The target was GrpE from Ferrovum, a nucleotide exchange factor for the chaperone DnaK. Its site consisted of beta strands and adjoining loops, with both hydrophobic and polar residues.

Target sequence: MSTSEPIDSSFSNSENPSPASADSAPALSPPEDWQAALTQAEEALRTKDDECLRLRADMENLRKRTATELSQARKFALESFAGELLAVMDSLEAAQQVKEASLDSYRNGVELTARQLTSVFDKFHIQAIHPEGQRFDPNRHQAIASLEHDEIPAQNVISVMQKGFILHERVLRPALVTVSKGKAGSPS

Starting minibinder, 68 residues: SRRSRRRQEEIKRAALELAENIQPYISNPAQRERFRRFLRKTFPGIDERDVEEVVAYARRLARRLARR

Predicted structure:
């Protein structure tokens, strides 16, 4: 096999203007190699330092932008909710100005308006807490009285004096409830 | 009967005591009707006459406190 796919041999030989003729041969001592490696390492370090400075500047710009966006979100957080409430206010004002309407007409207007308000609450993730027949939950309910009850088991809600409300997972106000002690003479 | 009357008196007393402790806000007719429903549900055997007495009592308490 003098195969020789000859092309490459000339490639390697013609580059023999090799550095060796420009440098002293014994100068391949470790000091010269290490100086070149040290210089490359120092340049790489400077490049990394510049990248770090660049990233720090980018992080500071992001921090400032995020602070501005958060400030704007806080400032206008109520705008959307308040805007949706305007329709409810308009419905109430219209109902107040009706002078000759039947009781049924007023009842229907009130029901429609209440549905509008419930829809606004749903849109903004405000849910009612109305725990009739449920177990008392101290995170969402406030007991205003504890009473004996023949039918409702101990530590369950008898009745709701005032609905509570929750926004996402945060209780805006607890439901005000009465809680059963169970039947008279029952062990607690 | 005498036993039934005694039970009704016990229910009424408990309802009056509850109204005194919670001092409900019942300034308008709709709030008063909501409070009546609350009383009937809290005390299933309560007499309707007694419901009205408890409501009247709660109204007097609310007016006294509002003047302070």
């Amino acid at each position: 096999m003098s195969t020789s796919e000859p092309i490459d041999s000339s490639f390697s030989n013609s580059e023999n203007p090799s550095p060796a003729s420009a440098d002293s041969a014994p100068a391949l001592s470790p000091p010269e190699d290490w100086q070149a490696a040290l210089t490359q390492a120092e340049e790489a370090l400077r490049t990394k330092d510049d990248e770090c400075l660049r990233l720090r500047a980018d992080m500071e710009n992001l921090r400032k932008r995020t602070a501005t966006e958060l400030s704007q979100a806080r400032k206008f957080a109520l705008e959307s909710f308040a805007g949706e409430l305007l329709a409810v206010m308009d419905s109430l004002e219209a109902a107040q100005q009706v002078k000759e309407a039947s009781l049924d007409s007023y009842r229907n207007g009130v029901e429609l308006t209440a549905r509008q308000l419930t829809s606004v609450f749903d849109k903004f993730h405000i849910q009612a807490i109305h725990p009739e027949g449920q177990r008392f939950d101290p995170n969402r309910h406030q007991a205003i009285a504890s009473l004996e009850h023949d039918e409702i088991p101990a530590q369950n809600v008898i009745s709701v004096m005032q609905k509570g409300f929750i926004l996402h997972e945060r209780v805006l106000r607890p439901a005000l409830v009465t809680v059963s002690k169970g039947k008279a003479g029952s062990p607690s | 009967s005498r036993r039934s009357r005694r039970r009704q008196e016990e229910i009424k007393r408990a309802a009056l005591e509850l109204a005194e402790n919670i001092q409900p806000y019942i300034s308008n007719p709709a709030q008063r009707e909501r409070f009546r429903r609350f009383l009937r549900k809290t005390f299933p055997g309560i007499d309707e006459r007694d419901v009205e007495e408890v409501v009247a009592y709660a109204r007097r308490l609310a007016r006294r406190l509002a003047r302070r």

The binder began with Ile22, Phe35 and Phe38 gathered on the target's Met161, and Lys41 paired with the target's Glu132. Below, every residue numbered above 68 belongs to the target. All structures and effects came from comparing computed models of the interface, and none was measured.

## Step 1: I22L+F38D

The binder's Ile22, in helix 1, rested on Ile144 and Met161, while Phe38, in helix 2, covered Ser159, Val160, Met161 and Thr178. The variant was predicted to engage the target less strongly than the starting design did, and was dropped. It could not be placed reliably. Burying a carboxylate beside methionine was probably costly, although I22L may have contributed.

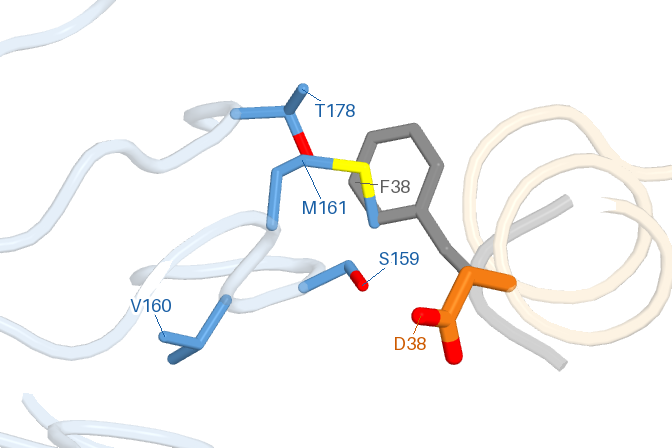
F38D beside target Ser159, Val160, Met161 and Thr178, with the old side chain gray, the new one orange and target residues blue. The close-ups each come from a single predicted structure, whose polar contacts are dashed; the description keeps to bonds found in a majority of the models.

## Step 2: I22E+P24E+K41Q+T42V

Ile22 lay against Ile144 and Met161, loop residue Pro24 grazed Met161, and in helix 2 Lys41 paired with Glu132 while Thr42 hydrogen-bonded to Ser159. The binder ended up with worse predicted binding, and the edits were discarded. No dependable pose emerged. Charging a hydrophobic contact or removing the polar partners could each have been responsible.

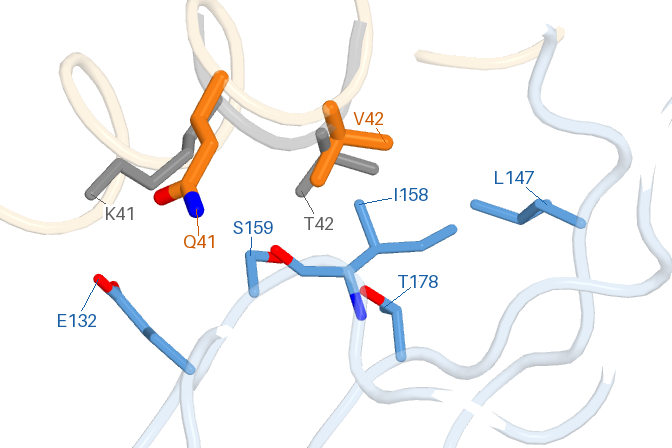
T42V and K41Q, laid onto the earlier pose, with target Glu132, Leu147, Ile158, Ser159 and Thr178.

## Step 3: R34E+F43Y

Arg34, in helix 2, brushed Met161, and Phe43, in the following loop, leaned on Leu147. The computed effect was unfavorable for binding, so the starting design stood. The variant's placement was uncertain, and the charge reversal could not be separated from the added hydroxyl.

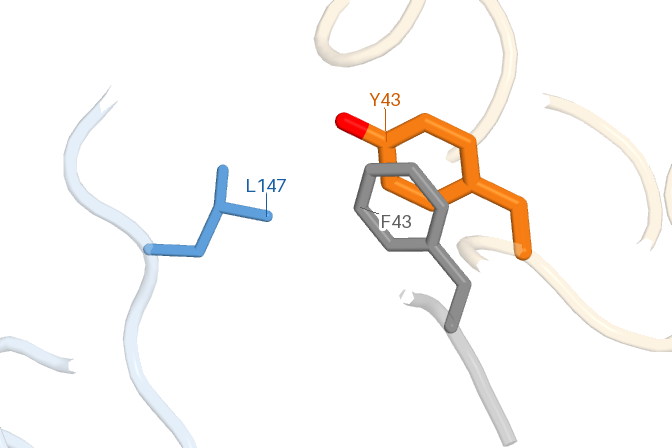
F43Y beside target Leu147.

## Step 4: F38V+A58G

Phe38 spanned Ser159 through Met161 and Thr178; Ala58, in helix 3, had no steady contact. With these edits, modelled binding appeared enhanced, and both were kept. Val38 touched Ser159 and Met161, and Gly58 stayed off the interface. Elsewhere, Leu18 gained contact with Ile144, and Tyr25 with Gln162 and Leu176. The smaller valine may have let the binder settle closer, though neither edit was tested alone.

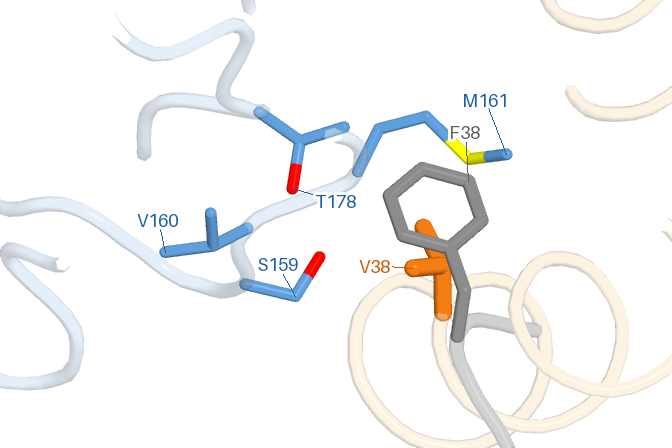
F38V with target Ser159, Val160, Met161 and Thr178.

## Step 5: T42S

Thr42 now hydrogen-bonded to Ser159 and Thr178 and sat against the latter. The variant was predicted to engage the target more strongly than the best design so far, and replaced it. Ser42 preserved those contacts, while Arg34 lost a hydrogen bond to the Met161 backbone. The contacts did not explain the gain; perhaps the hydroxyl fitted more easily without threonine's methyl group.

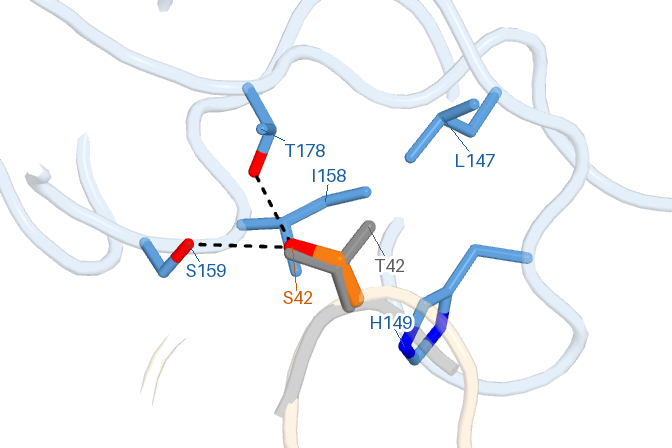
T42S with target Leu147, His149, Ile158, Ser159 and Thr178.

## Step 6: Y25L+R34Y+F43D+P44R

Among the binder's loop residues, Tyr25 touched Gln162 and Leu176, Phe43 touched Leu147, and Pro44 touched His149. Arg34 lay on Met161. Predicted binding ended up far worse, and the set was rejected. The model found no convincing arrangement. Aspartate facing hydrophobic Leu147 was one plausible cause among the four.

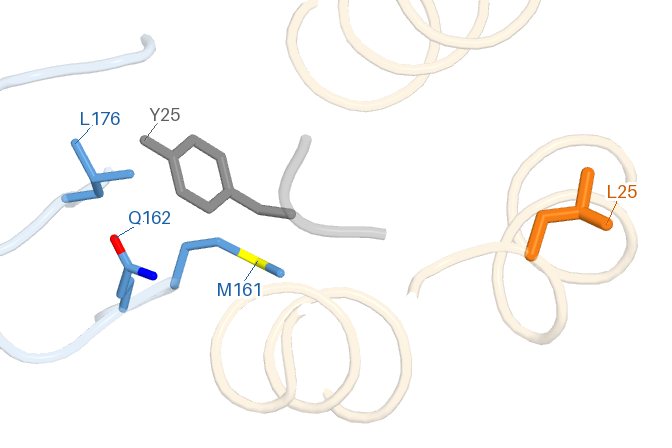
Y25L, laid onto the earlier pose, with target Met161, Gln162 and Leu176.

## Step 7: I26L

Loop residue Ile26 only skimmed Met161. The computed effect was about neutral, and the edit was not adopted. Leu26 made equally light contact, and Arg34 regained its bond to the Met161 backbone. Such a peripheral position apparently accepted either isomer.

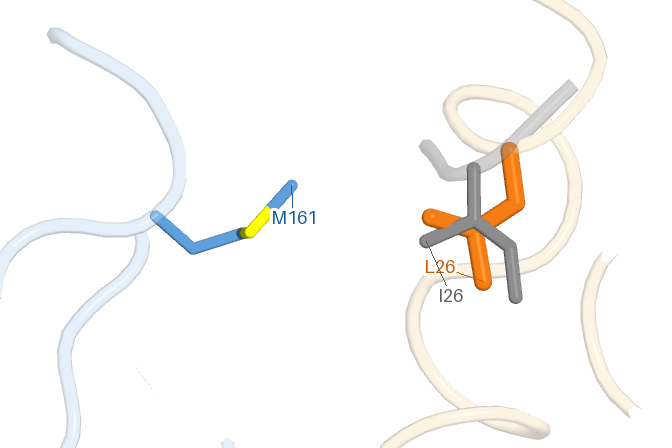
I26L beside target Met161.

## Step 8: K41V+P44N

Lys41 formed a salt bridge with Glu132, lay along Ile158 and Ser159, and bonded through its backbone to His149, which Pro44 also touched. Modelled binding appeared essentially unaffected, and the pair was left behind. Val41 lost Glu132 but retained the other partners, Asn44 hydrogen-bonded to His149 and Asp150, and Leu18 lost contact with Thr178. The new bonds may have offset the losses.

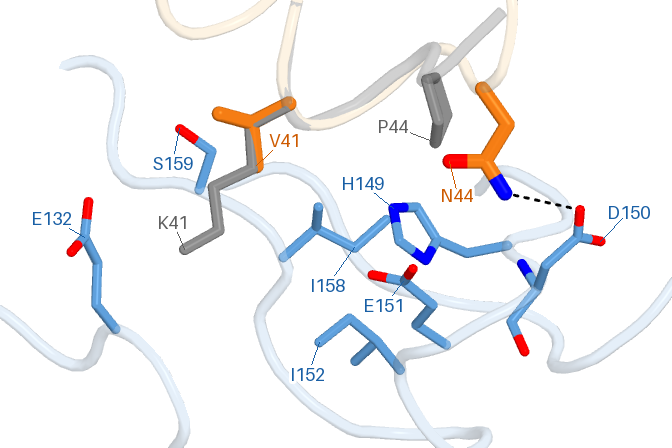
K41V and P44N with target Glu132, His149, Asp150, Glu151, Ile152, Ile158 and Ser159.

## Step 9: N21R+Y25L+R34H+R64E

Asn21, in helix 1, scarcely reached Ile144. Tyr25 rested on Gln162 and Leu176, Arg34 on Met161, and Arg64, in helix 3, had no lasting partner. The variant was predicted to engage the target more strongly than the best design so far, and all four edits were carried forward.

Arg21 hydrogen-bonded to the backbone of Ile144, and His34 to that of Val160 and Met161. Leu25 sat against Met161 and Gln162, while Glu64 remained uninvolved. Leu18 lost Thr178, and Ile22 lost Ile144. Satisfying exposed backbone groups and enclosing the methionine probably outweighed these losses, but no single edit could be credited.

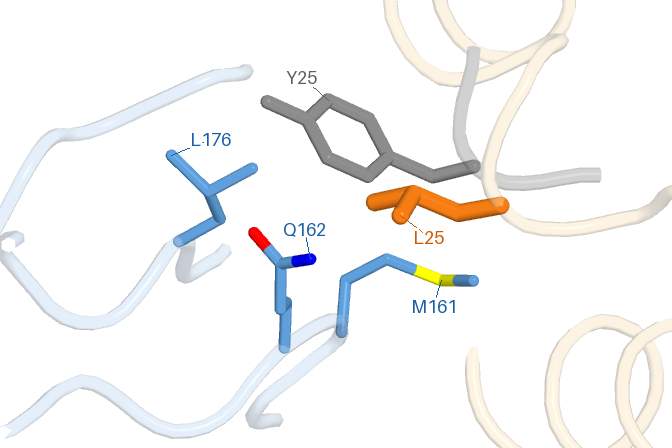
Y25L with target Met161, Gln162 and Leu176.

## Step 10: E9A+L18I

In helix 1, Glu9 had no steady contact and Leu18 touched Ile144. The binder ended up with better predicted binding, and both edits stayed. Ala9 remained off the interface, Ile18 met Ala145, and Ile22 recovered Ile144. Isoleucine's branching may have improved the fit, or alanine may have steadied the helix.

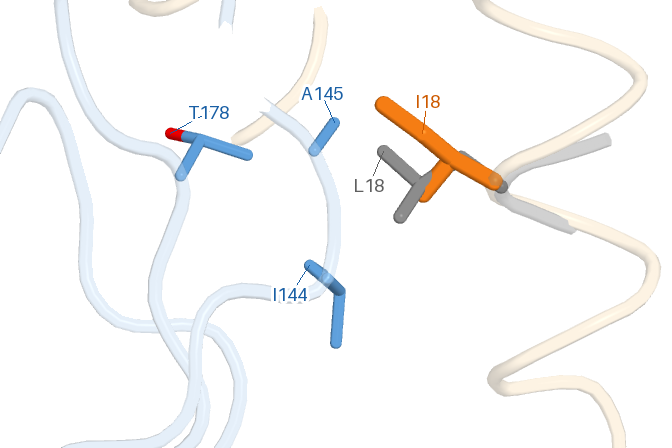
L18I with target Ile144, Ala145 and Thr178.

## Step 11: I18M+S42R

Ile18 rested on Ala145, and Ser42 hydrogen-bonded to Thr178. The computed effect was strongly unfavorable, and the pair was dropped. No reliable pose remained. Arginine was probably too large for serine's place, though the methionine could also have mattered.

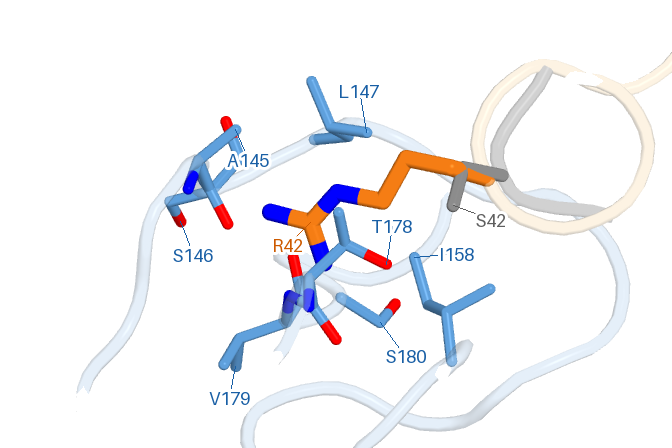
S42R, laid onto the earlier pose, with target Ala145, Ser146, Leu147, Ile158, Thr178, Val179 and Ser180.

## Step 12: R21Q+V38L

Arg21 touched Ile144 and bonded to its backbone, while Val38 touched Met161. Modelled binding appeared greatly diminished, and neither edit was kept. Both replacements preserved those contacts, and Ile18 and Ser42 even gained partners. However, Ile22 lost Ile144, Leu25 lost Met161, and His34 lost its bond to Val160. The larger leucine may have disturbed its neighbors' fit; removing arginine's charge was another possible cause.

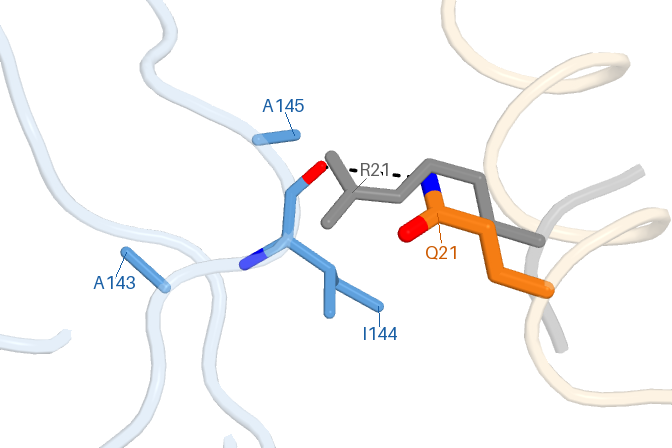
R21Q with target Ala143, Ile144 and Ala145.

## Step 13: V38M+F43I

Val38 lay on Met161, and Phe43 on Leu147. The variant was predicted to engage the target far less strongly than the best design so far, and was set aside. Met38 touched Ser159 and Met161, and Ile43 still met Leu147, so the contacts left the decline unexplained. Crowding at 38 or loss of the aromatic ring were both possible.

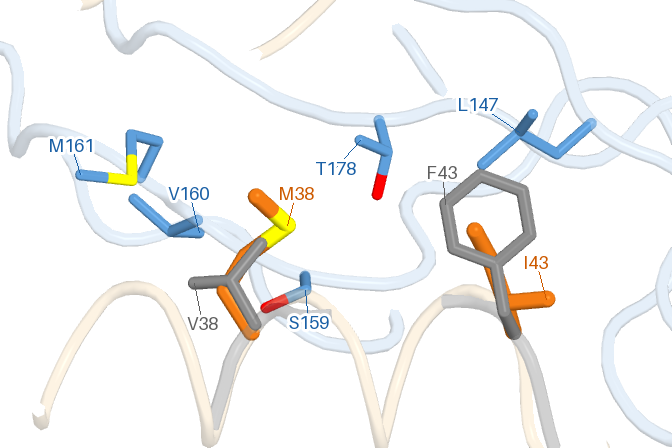
V38M and F43I with target Leu147, Ser159, Val160, Met161 and Thr178.

## Step 14: R21E+P44Q

Arg21 held the Ile144 backbone, and Pro44 leaned on His149. Predicted binding ended up far worse, and the edits were discarded. The binder shifted, neither new residue kept a steady contact, and Ile22 and Leu25 lost Ile144 and Met161 respectively. A charged glutamate cannot donate a hydrogen bond to a backbone carbonyl, which may have helped release helix 1.

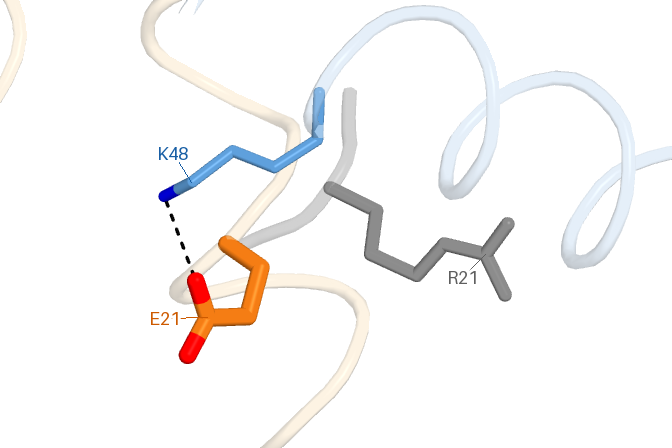
R21E, with the old binder laid onto the new pose, and the target's Lys48.

## Step 15: S42H+D50N

Ser42 bonded to Thr178, whereas Asp50, in helix 3, had no steady target partner. The computed effect was strongly unfavorable, and the pair was rejected. The variant could not be positioned with confidence. Histidine's ring probably crowded position 42, although D50N was not tested separately.

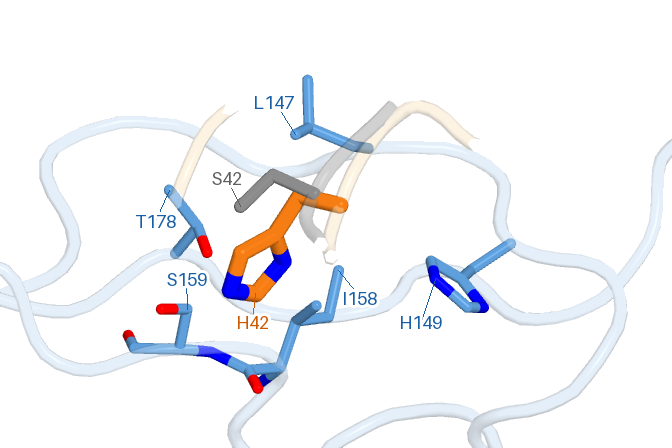
S42H, laid onto the earlier pose, with target Leu147, His149, Ile158, Ser159 and Thr178.

## Step 16: K41R

Lys41 paired with Glu132, touched Ile158 and Ser159, and bonded through its backbone to His149. Modelled binding appeared largely unaffected, so lysine stayed. Arg41 kept these contacts and added a hydrogen bond to the Ile158 backbone. Either long, positive side chain seemed to serve.

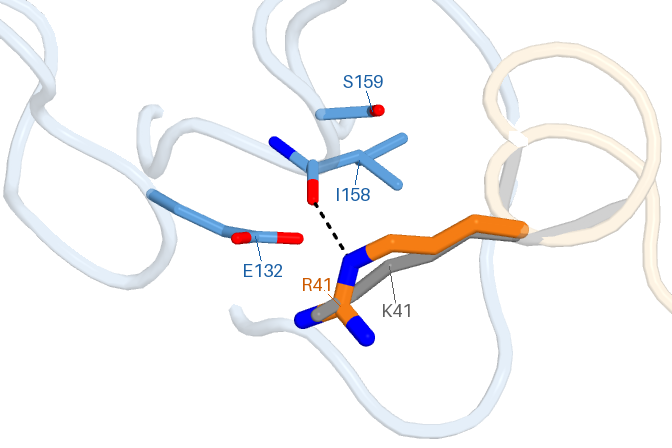
K41R with target Glu132, Ile158 and Ser159.

## The final design and the target's preferences

The best design overall came from step 10. It carried E9A+L18I+N21R+Y25L+R34H+F38V+T42S+A58G+R64E and was predicted to bind far better than the start, with a confidently modelled interface.

Final sequence: SRRSRRRQAEIKRAALEIAERIQPLISNPAQREHFRRVLRKSFPGIDERDVEEVVAYGRRLARELARR

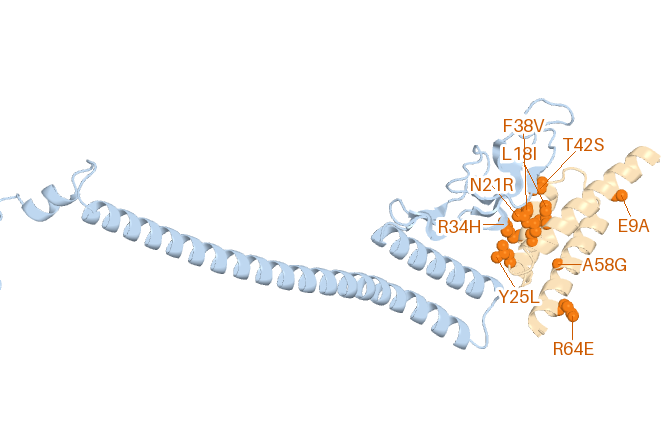
The final complex, with the target pale blue, the binder pale orange and side chains that differ from the start as orange spheres.

The predictions favored hydrophobic side chains around the target's Met161, supplied by binder Ile22, Leu25, Phe35 and Val38, with Ile18 on Ala145. They also favored designs with hydrogen-bonding side chains, Arg21 and His34, reaching the target's backbone. Phe43 on Leu147, Pro44 on His149, and salt bridges from Arg7 to Glu148 and Lys41 to Glu132 completed the interface. Position 41 was tolerant, accepting arginine, or valine alongside Asn44.

The clearest predicted preference was for a small hydroxyl side chain at 42, where serine alone improved on threonine. The warnings were less certain because they came from combined edits: the predictions favored avoiding bulky residues at 42, anything larger than valine at 38, replacements for Phe43, and negative charges at 21, 22, 34, 38 or 43.